# Side-chain swaps in a helical minibinder against ThiS

The target was ThiS, a small sulfur-carrier protein of thiamine biosynthesis. Its binding site spread across exposed strands, a short helix and nearby loops, and the binder was a 79-residue miniprotein that faced it with two helices.

Target sequence: MTTITVNGEPHHSSTQPSVADLVEKILGVRIAPDGTLPDGTTLGIAVAVNSVVIPRADWGHEHLVDEDAVEIVSATQGG

Starting binder: MSEQEKRIRKKLEEIIELVEDAITFTISLIELLPAVGKGGPTKEALRQIAQKSKMIILLSTKIIKQTKEYIKLVREANQ

Predicted structure:
């Protein structure tokens, strides 16, 4: 069981997710290993773990541990 | 292209991506201004401004760190 916060709210996972896994779950999308959408465009969000930005290329191999504070911020209003 | 030149190129590409993200979030903040002017800011608008502003700061911090590493890699390549 991995317990993290996402934008200040608790999230629980039965496995130790990668940043990519979390992004896919929260946004309901699939992303490529380099952090792009299937059509090759770039997803308009940024991710930080414990106040350190994780570049898209690292999302697939950056794994979250208990008590990590994750911020996922969209560049669009409402999204 | 040498392995060291590949590392330098990839570091620069990462920096460019981070700068593009910082610009996108800044534009997003500017686009929030009309909503703030219509009877004052909502609680949600303030939350989005805070989130985007913090992310811009974190992106800027990461850009500085990665640029310092880029300079170090280039100096090592010139030895």

All structures and outcomes here were computed, and none was confirmed by experiment.

In the starting model, the binder's first helix laid Phe25 on the target's Ala46, Val73, Ser74 and Ala75, while Glu17 and Asp21 paired with the target's Arg56. The second helix set Met55, Leu58 and Leu59 against the strands and an adjoining loop, flanked by Lys54 and Lys62. Each round swapped several binder residues in the working design, the best one so far, and was judged against it.

## Round 1: Ser28→Leu and Met55→Leu

Under Ser28→Leu and Met55→Leu, predicted affinity fell sharply. The binder's Ser28 had hydrogen-bonded to the backbone of the target's Ala75, which a leucine side chain cannot do, and Met55 had rested on the target's Ala46 and Val73. The variant had no reliable placement on ThiS, so neither leucine's contacts could be read.

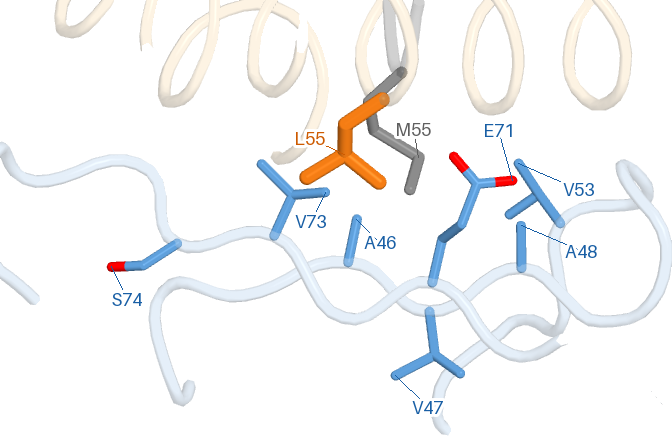
Met55→Leu overlaid on the earlier pose near the target's Ala46 and Val73, with the old side chain gray, the new one orange and target residues blue. Only one of the repeated predictions is pictured each time, with dashes for its possible hydrogen bonds; the text goes by what most predictions agree on, which may be fewer bonds.

## Round 2: Ser28→Leu, Lys54→Tyr and Leu58→Thr

Swapping Ser28→Leu, Lys54→Tyr and Leu58→Thr seemed to hurt predicted binding badly. Besides losing the serine hydroxyl, the binder gave up the charge that paired with the target's Glu71 and shortened the side chain covering the target's Ser51. Any of these could have mattered, and no dependable pose emerged.

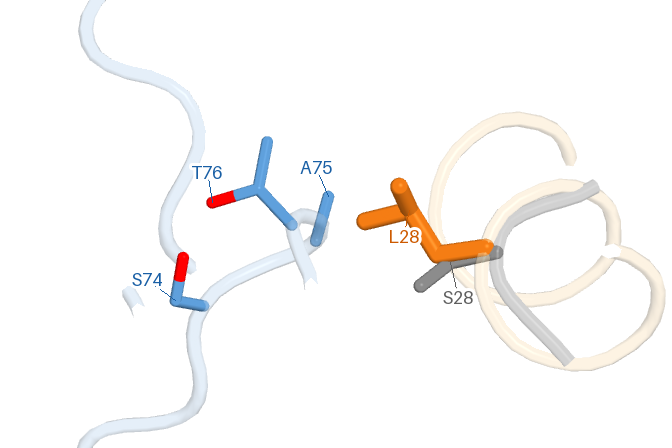
Ser28→Leu overlaid on the earlier pose, beside the target's Ser74, Ala75 and Thr76.

## Round 3: Leu32→His and Leu59→Met

The predicted effect of Leu32→His and Leu59→Met was unfavorable. On the binder's first helix, His32 settled against the target's Gln77, which leucine had only grazed. On the second, Met59 merely brushed the target's Ala46 and Val53, whereas Leu59 had sat firmly on Val53. That loosening may have outweighed the extra packing that appeared at the binder's Phe25 and Met55.

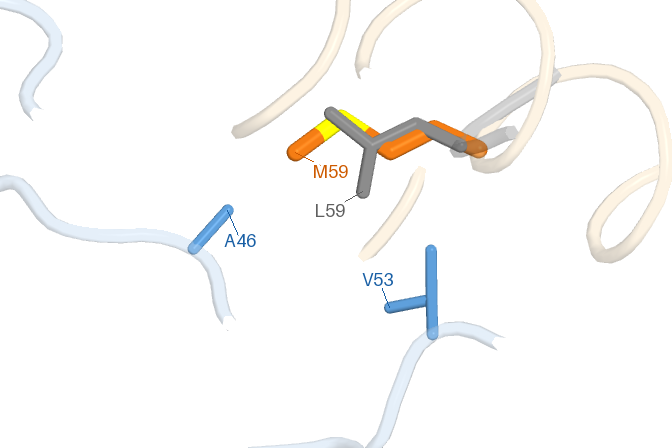
Leu59→Met with the target's Ala46 and Val53.

## Round 4: Glu14→Asp, Gln48→Glu and Lys54→Leu

With Glu14→Asp, Gln48→Glu and Lys54→Leu, modelled affinity moved downward. The binder's residue 14 still lay on the target's Pro55, near the like-charged Asp58, and residue 48 stayed peripheral. Leu54, however, lost steady contact with the target. The missing salt bridge to the target's Glu71 was the likeliest cost, despite a new one from the binder's Lys10 to the target's Asp58.

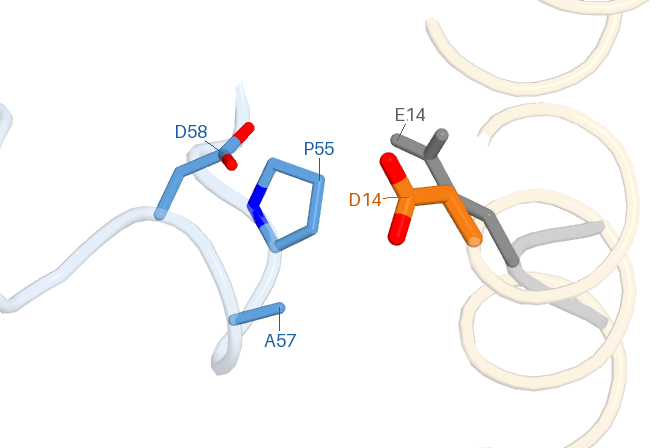
Glu14→Asp beside the target's Pro55, Ala57 and Asp58.

## Round 5: Met55→Val and Leu59→Arg

The Met55→Val and Leu59→Arg pair appeared to do great harm to predicted binding. These binder positions had covered the target's Ala46, Val73 and Val53. Valine has less reach than methionine, and arginine would bring charge to a greasy surface, though the complex was too uncertain to confirm either explanation.

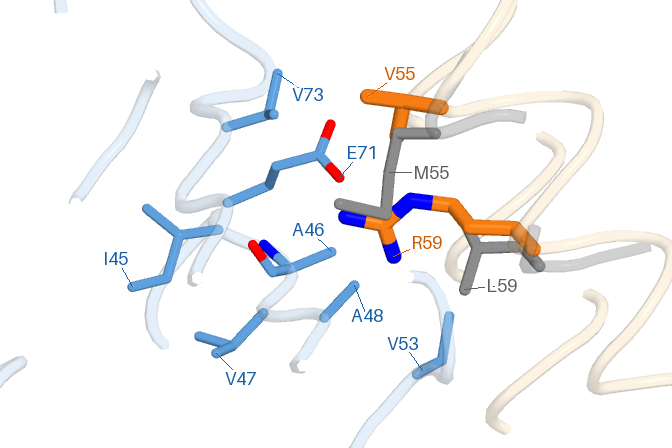
Met55→Val and Leu59→Arg overlaid on the earlier pose, with the target's Ala46, Val53 and Val73.

## Round 6: Leu32→Ile and Met55→Leu

For Leu32→Ile and Met55→Leu, the computed effect was strongly unfavorable. The binder's Ile32 lost a marginal touch on the target's Gln77, while Leu55 still packed on the target's Ala46 and Val73. Such similar contacts did not explain so large a drop. Methionine's flexible, unbranched chain may simply have fitted the strands better.

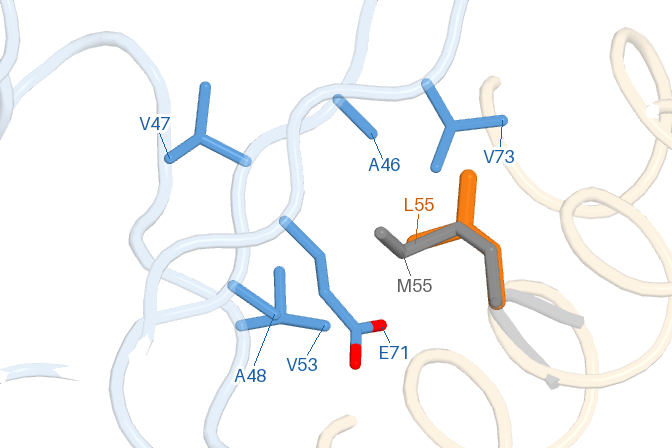
Met55→Leu among the target's Ala46, Val47, Ala48 and Val73.

## Round 7: Glu17→Lys, Lys52→Glu and Leu59→Gly

Under Glu17→Lys, Lys52→Glu and Leu59→Gly, expected affinity dropped steeply. The first swap turned a partner of the target's Arg56 into a like charge, and the second reversed a charge at the fringe of the target's Val73 to Ala75. Glycine removed the side chain covering the target's Val53 and could also have weakened the binder's helix. The model found no convincing pose.

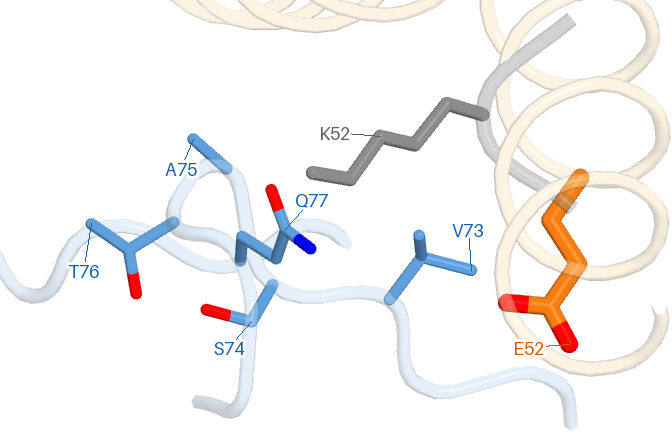
Lys52→Glu overlaid on the earlier pose, along the target's Val73 to Gln77.

## Round 8: Leu18→Gln, Leu32→Ile and Leu58→Phe

Together, Leu18→Gln, Leu32→Ile and Leu58→Phe seemed to damage predicted binding severely. The binder's Leu18 and Leu32 had only skimmed the target, while Leu58 had packed on the target's Ser51. A ring might have crowded that loop, or glutamine might have disturbed the binder's own packing, but the pose was too doubtful to tell.

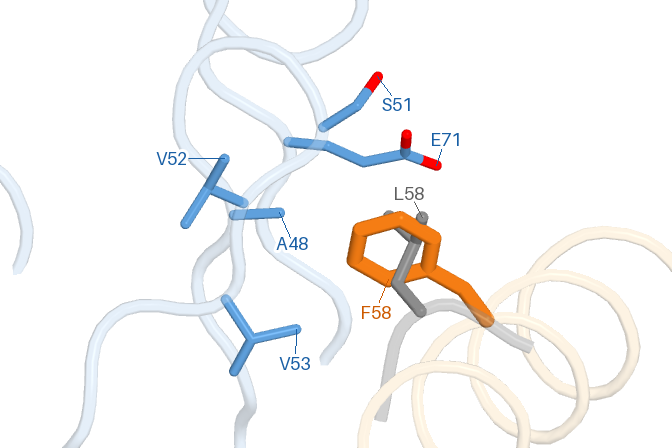
Leu58→Phe near the target's Ala48, Ser51 and Val53.

## Round 9: Asp21→Ala, Phe25→Val and Lys62→Ile

The modelled effect of Asp21→Ala, Phe25→Val and Lys62→Ile was heavily unfavorable. The binder surrendered a salt bridge to the target's Arg56, much of the bulk over the target's Val73 and Ala75, and the amine that bonded to the target's Val53 backbone. With no trustworthy pose, these losses could not be separated.

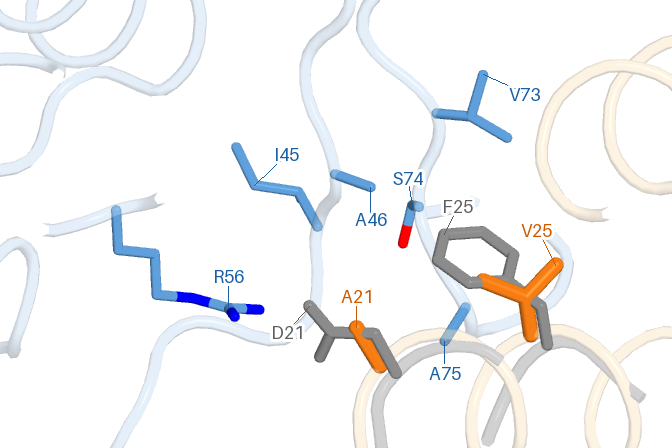
Phe25→Val and Asp21→Ala overlaid on the earlier pose, with the target's Arg56, Val73 and Ala75.

## Round 10: Phe25→Tyr and Lys62→Glu

With Phe25→Tyr and Lys62→Glu, predicted affinity moved far downward. The binder's Tyr25 kept the ring's packing and added hydrogen bonds to the backbone of the target's Ala46 and Val73. Glu62 still touched the target's Val53 but lost both the bond to its backbone and the contact with Pro55. Those losses may have been responsible, or burying the tyrosine hydroxyl may have cost more than its bonds repaid.

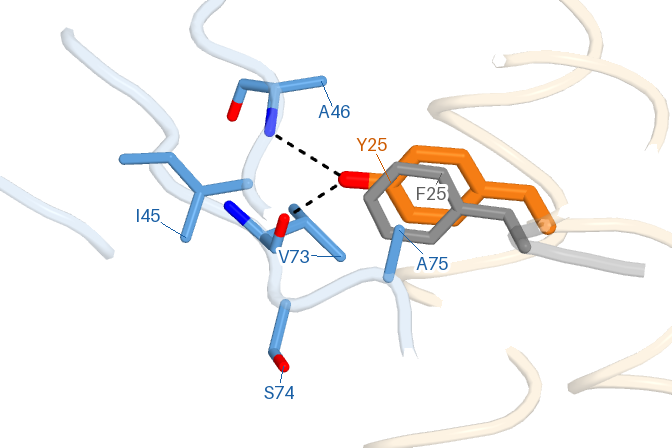
Phe25→Tyr against the target's Ala46, Val73, Ser74 and Ala75.

## Round 11: Leu18→Lys, Asp21→Lys and Met55→Pro

The Leu18→Lys, Asp21→Lys and Met55→Pro swaps appeared to hurt predicted binding greatly. No credible complex formed in the model. The binder's Lys21 would be expected to repel the target's Arg56, Lys18 put charge near the target's Val53, and proline probably distorted the second helix where methionine had met the strands.

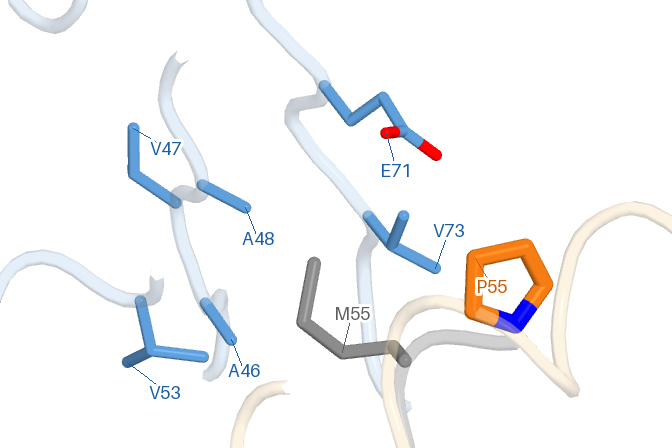
Met55→Pro overlaid on the earlier pose, opposite the target's Ala46 and Val73.

## Round 12: Glu13→Lys, Thr24→Asn and Phe25→Ile

The predicted effect of Glu13→Lys, Thr24→Asn and Phe25→Ile was favorable, and this variant became the working design. The binder's residue 13 had no steady target contact before or after, and Asn24 lay on the target's Ala75 as threonine had. Ile25 covered less than the ring, keeping the target's Val73 and Ala75, while the binder's Met55 spread onto the target's Val47, Ala48 and Glu71.

The smaller side chain perhaps let the second helix seat more closely, although no swap was isolated. The gain came even though the binder's Glu17 lost its salt bridge to the target's Arg56 and Gln51 loosened from the target's Val73.

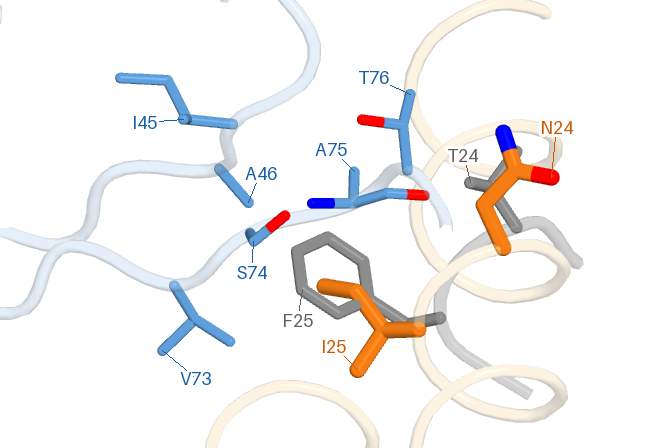
Phe25→Ile and Thr24→Asn beside the target's Val73, Ser74 and Ala75.

## Round 13: Gln51→Met and Gln66→Ser

Under Gln51→Met and Gln66→Ser, predicted affinity rose, and both swaps were carried forward. The binder's Gln51 had been only brushing the target's Asn7 and Val73, whereas Met51 packed on both. Residue 66 made no lasting target contact in either form, so the added nonpolar packing was the more plausible cause. The binder's Lys62 meanwhile lost its hydrogen bond to the target's Val53 backbone.

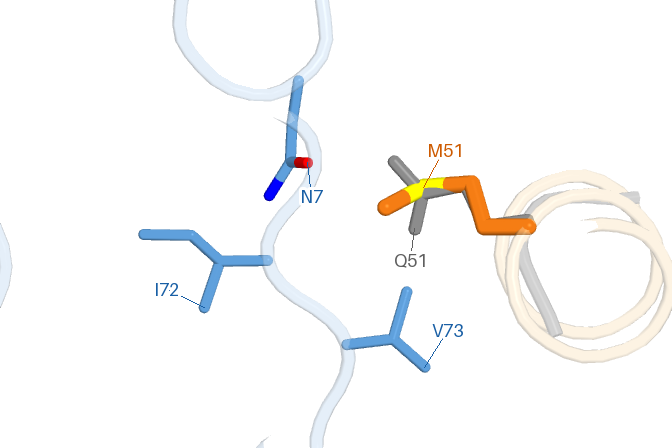
Gln51→Met with the target's Asn7, Ile72 and Val73.

## Round 14: Ile25→Tyr and Glu31→Gly

The Ile25→Tyr and Glu31→Gly pair seemed to cut predicted binding drastically. The binder's Tyr25 again bonded to the backbone of the target's Ala46 and Val73, but Met55 left the target's Val47 and Lys52 lost a bond to the target's Ser74 backbone. The ring may have displaced the second helix. Gly31 also gave up a faint touch on the target's Gln77 and might have loosened the first helix.

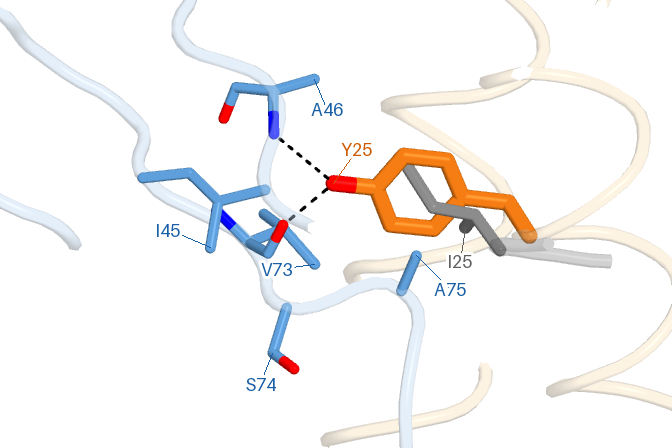
Ile25→Tyr against the target's Ala46, Val73, Ser74 and Ala75.

## Round 15: Lys54→Leu and Leu58→Glu

For Lys54→Leu and Leu58→Glu, the expected effect on binding was very unfavorable. In the working design, the binder's Lys54 both paired with the target's Glu71 and hydrogen-bonded to the target's Ser51. Leucine could do neither, and Glu58 would put negative charge near that same target glutamate. The resulting pose was too uncertain to interpret.

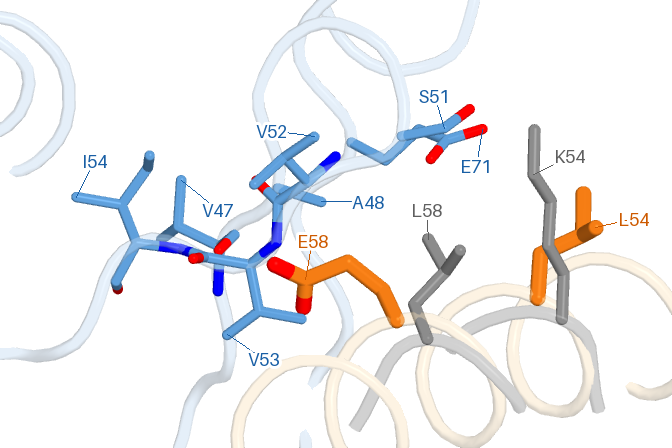
Leu58→Glu and Lys54→Leu overlaid on the earlier pose, near the target's Ser51, Val53 and Glu71.

## Round 16: Glu17→Met, Ser28→Asp and Leu58→Ile

With Glu17→Met, Ser28→Asp and Leu58→Ile, modelled affinity fell a long way. Each new binder residue touched more of the target: Met17 packed on Arg56, Asp28 bonded to the backbone of Thr76 and Gly78, and Ile58 extended beyond Ser51 to Ala48, Val52 and Val53. Yet the binder's Lys52, Lys54 and Met55 lost their holds on the target's Ser74, Ser51 and Val47, respectively. The local gains may have come at the expense of the second helix's fit.

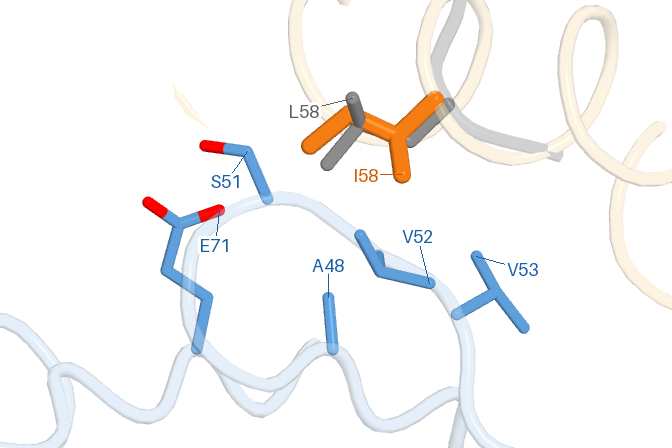
Leu58→Ile among the target's Ala48, Ser51, Val52 and Val53.

## The final design

The best design came from round 13 and carried Glu13→Lys, Thr24→Asn, Phe25→Ile, Gln51→Met and Gln66→Ser. It was predicted to bind better than the start, with a confidently modelled interface in which the binder's Lys13 now formed a salt bridge with the target's Asp34.

Final binder: MSEQEKRIRKKLKEIIELVEDAINITISLIELLPAVGKGGPTKEALRQIAMKSKMIILLSTKIIKSTKEYIKLVREANQ

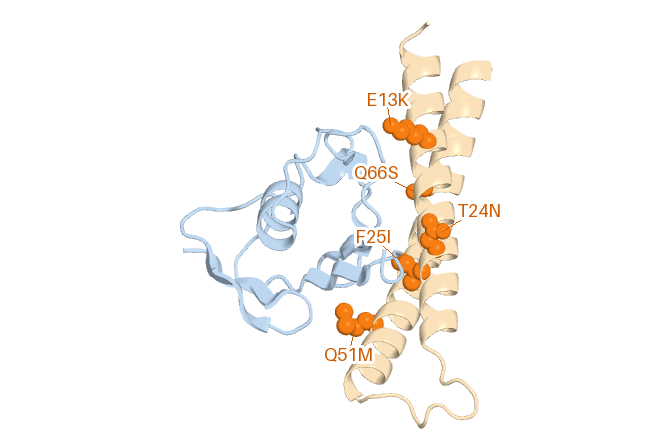
The final complex, with the target pale blue, the binder pale orange and the side chains that differ from the start as orange spheres.

## What ThiS wants from a binder

The predictions favored nonpolar, nonaromatic side chains over the target's strands. On the binder, that meant Met55 across the target's Ala46, Val47, Ala48 and Val73, with Ile25 on Val73 and Ala75, and Met51 on Asn7 and Val73. Binder leucines at 58 and 59 covered the target's Ser51 and Val53.

Around this patch, they favored complementary charges: the binder's Lys54 for the target's Glu71, and the binder's Asp21 for the target's Arg56. The binder's Lys52 bonded to the target's Ser74 backbone, and Lys62 lay over the target's Val53 and Pro55.

They disfavored tyrosine at binder position 25, leucine or aspartate at 28, and every replacement tried at 21, 54, 55, 58, 59 and 62, even conservative ones. Because swaps always came in groups, these remained inferences about individual positions. Extra hydrogen bonds or packing alone did not secure a better prediction, and both improvements kept Lys54, Met55, Leu58 and Leu59 in place.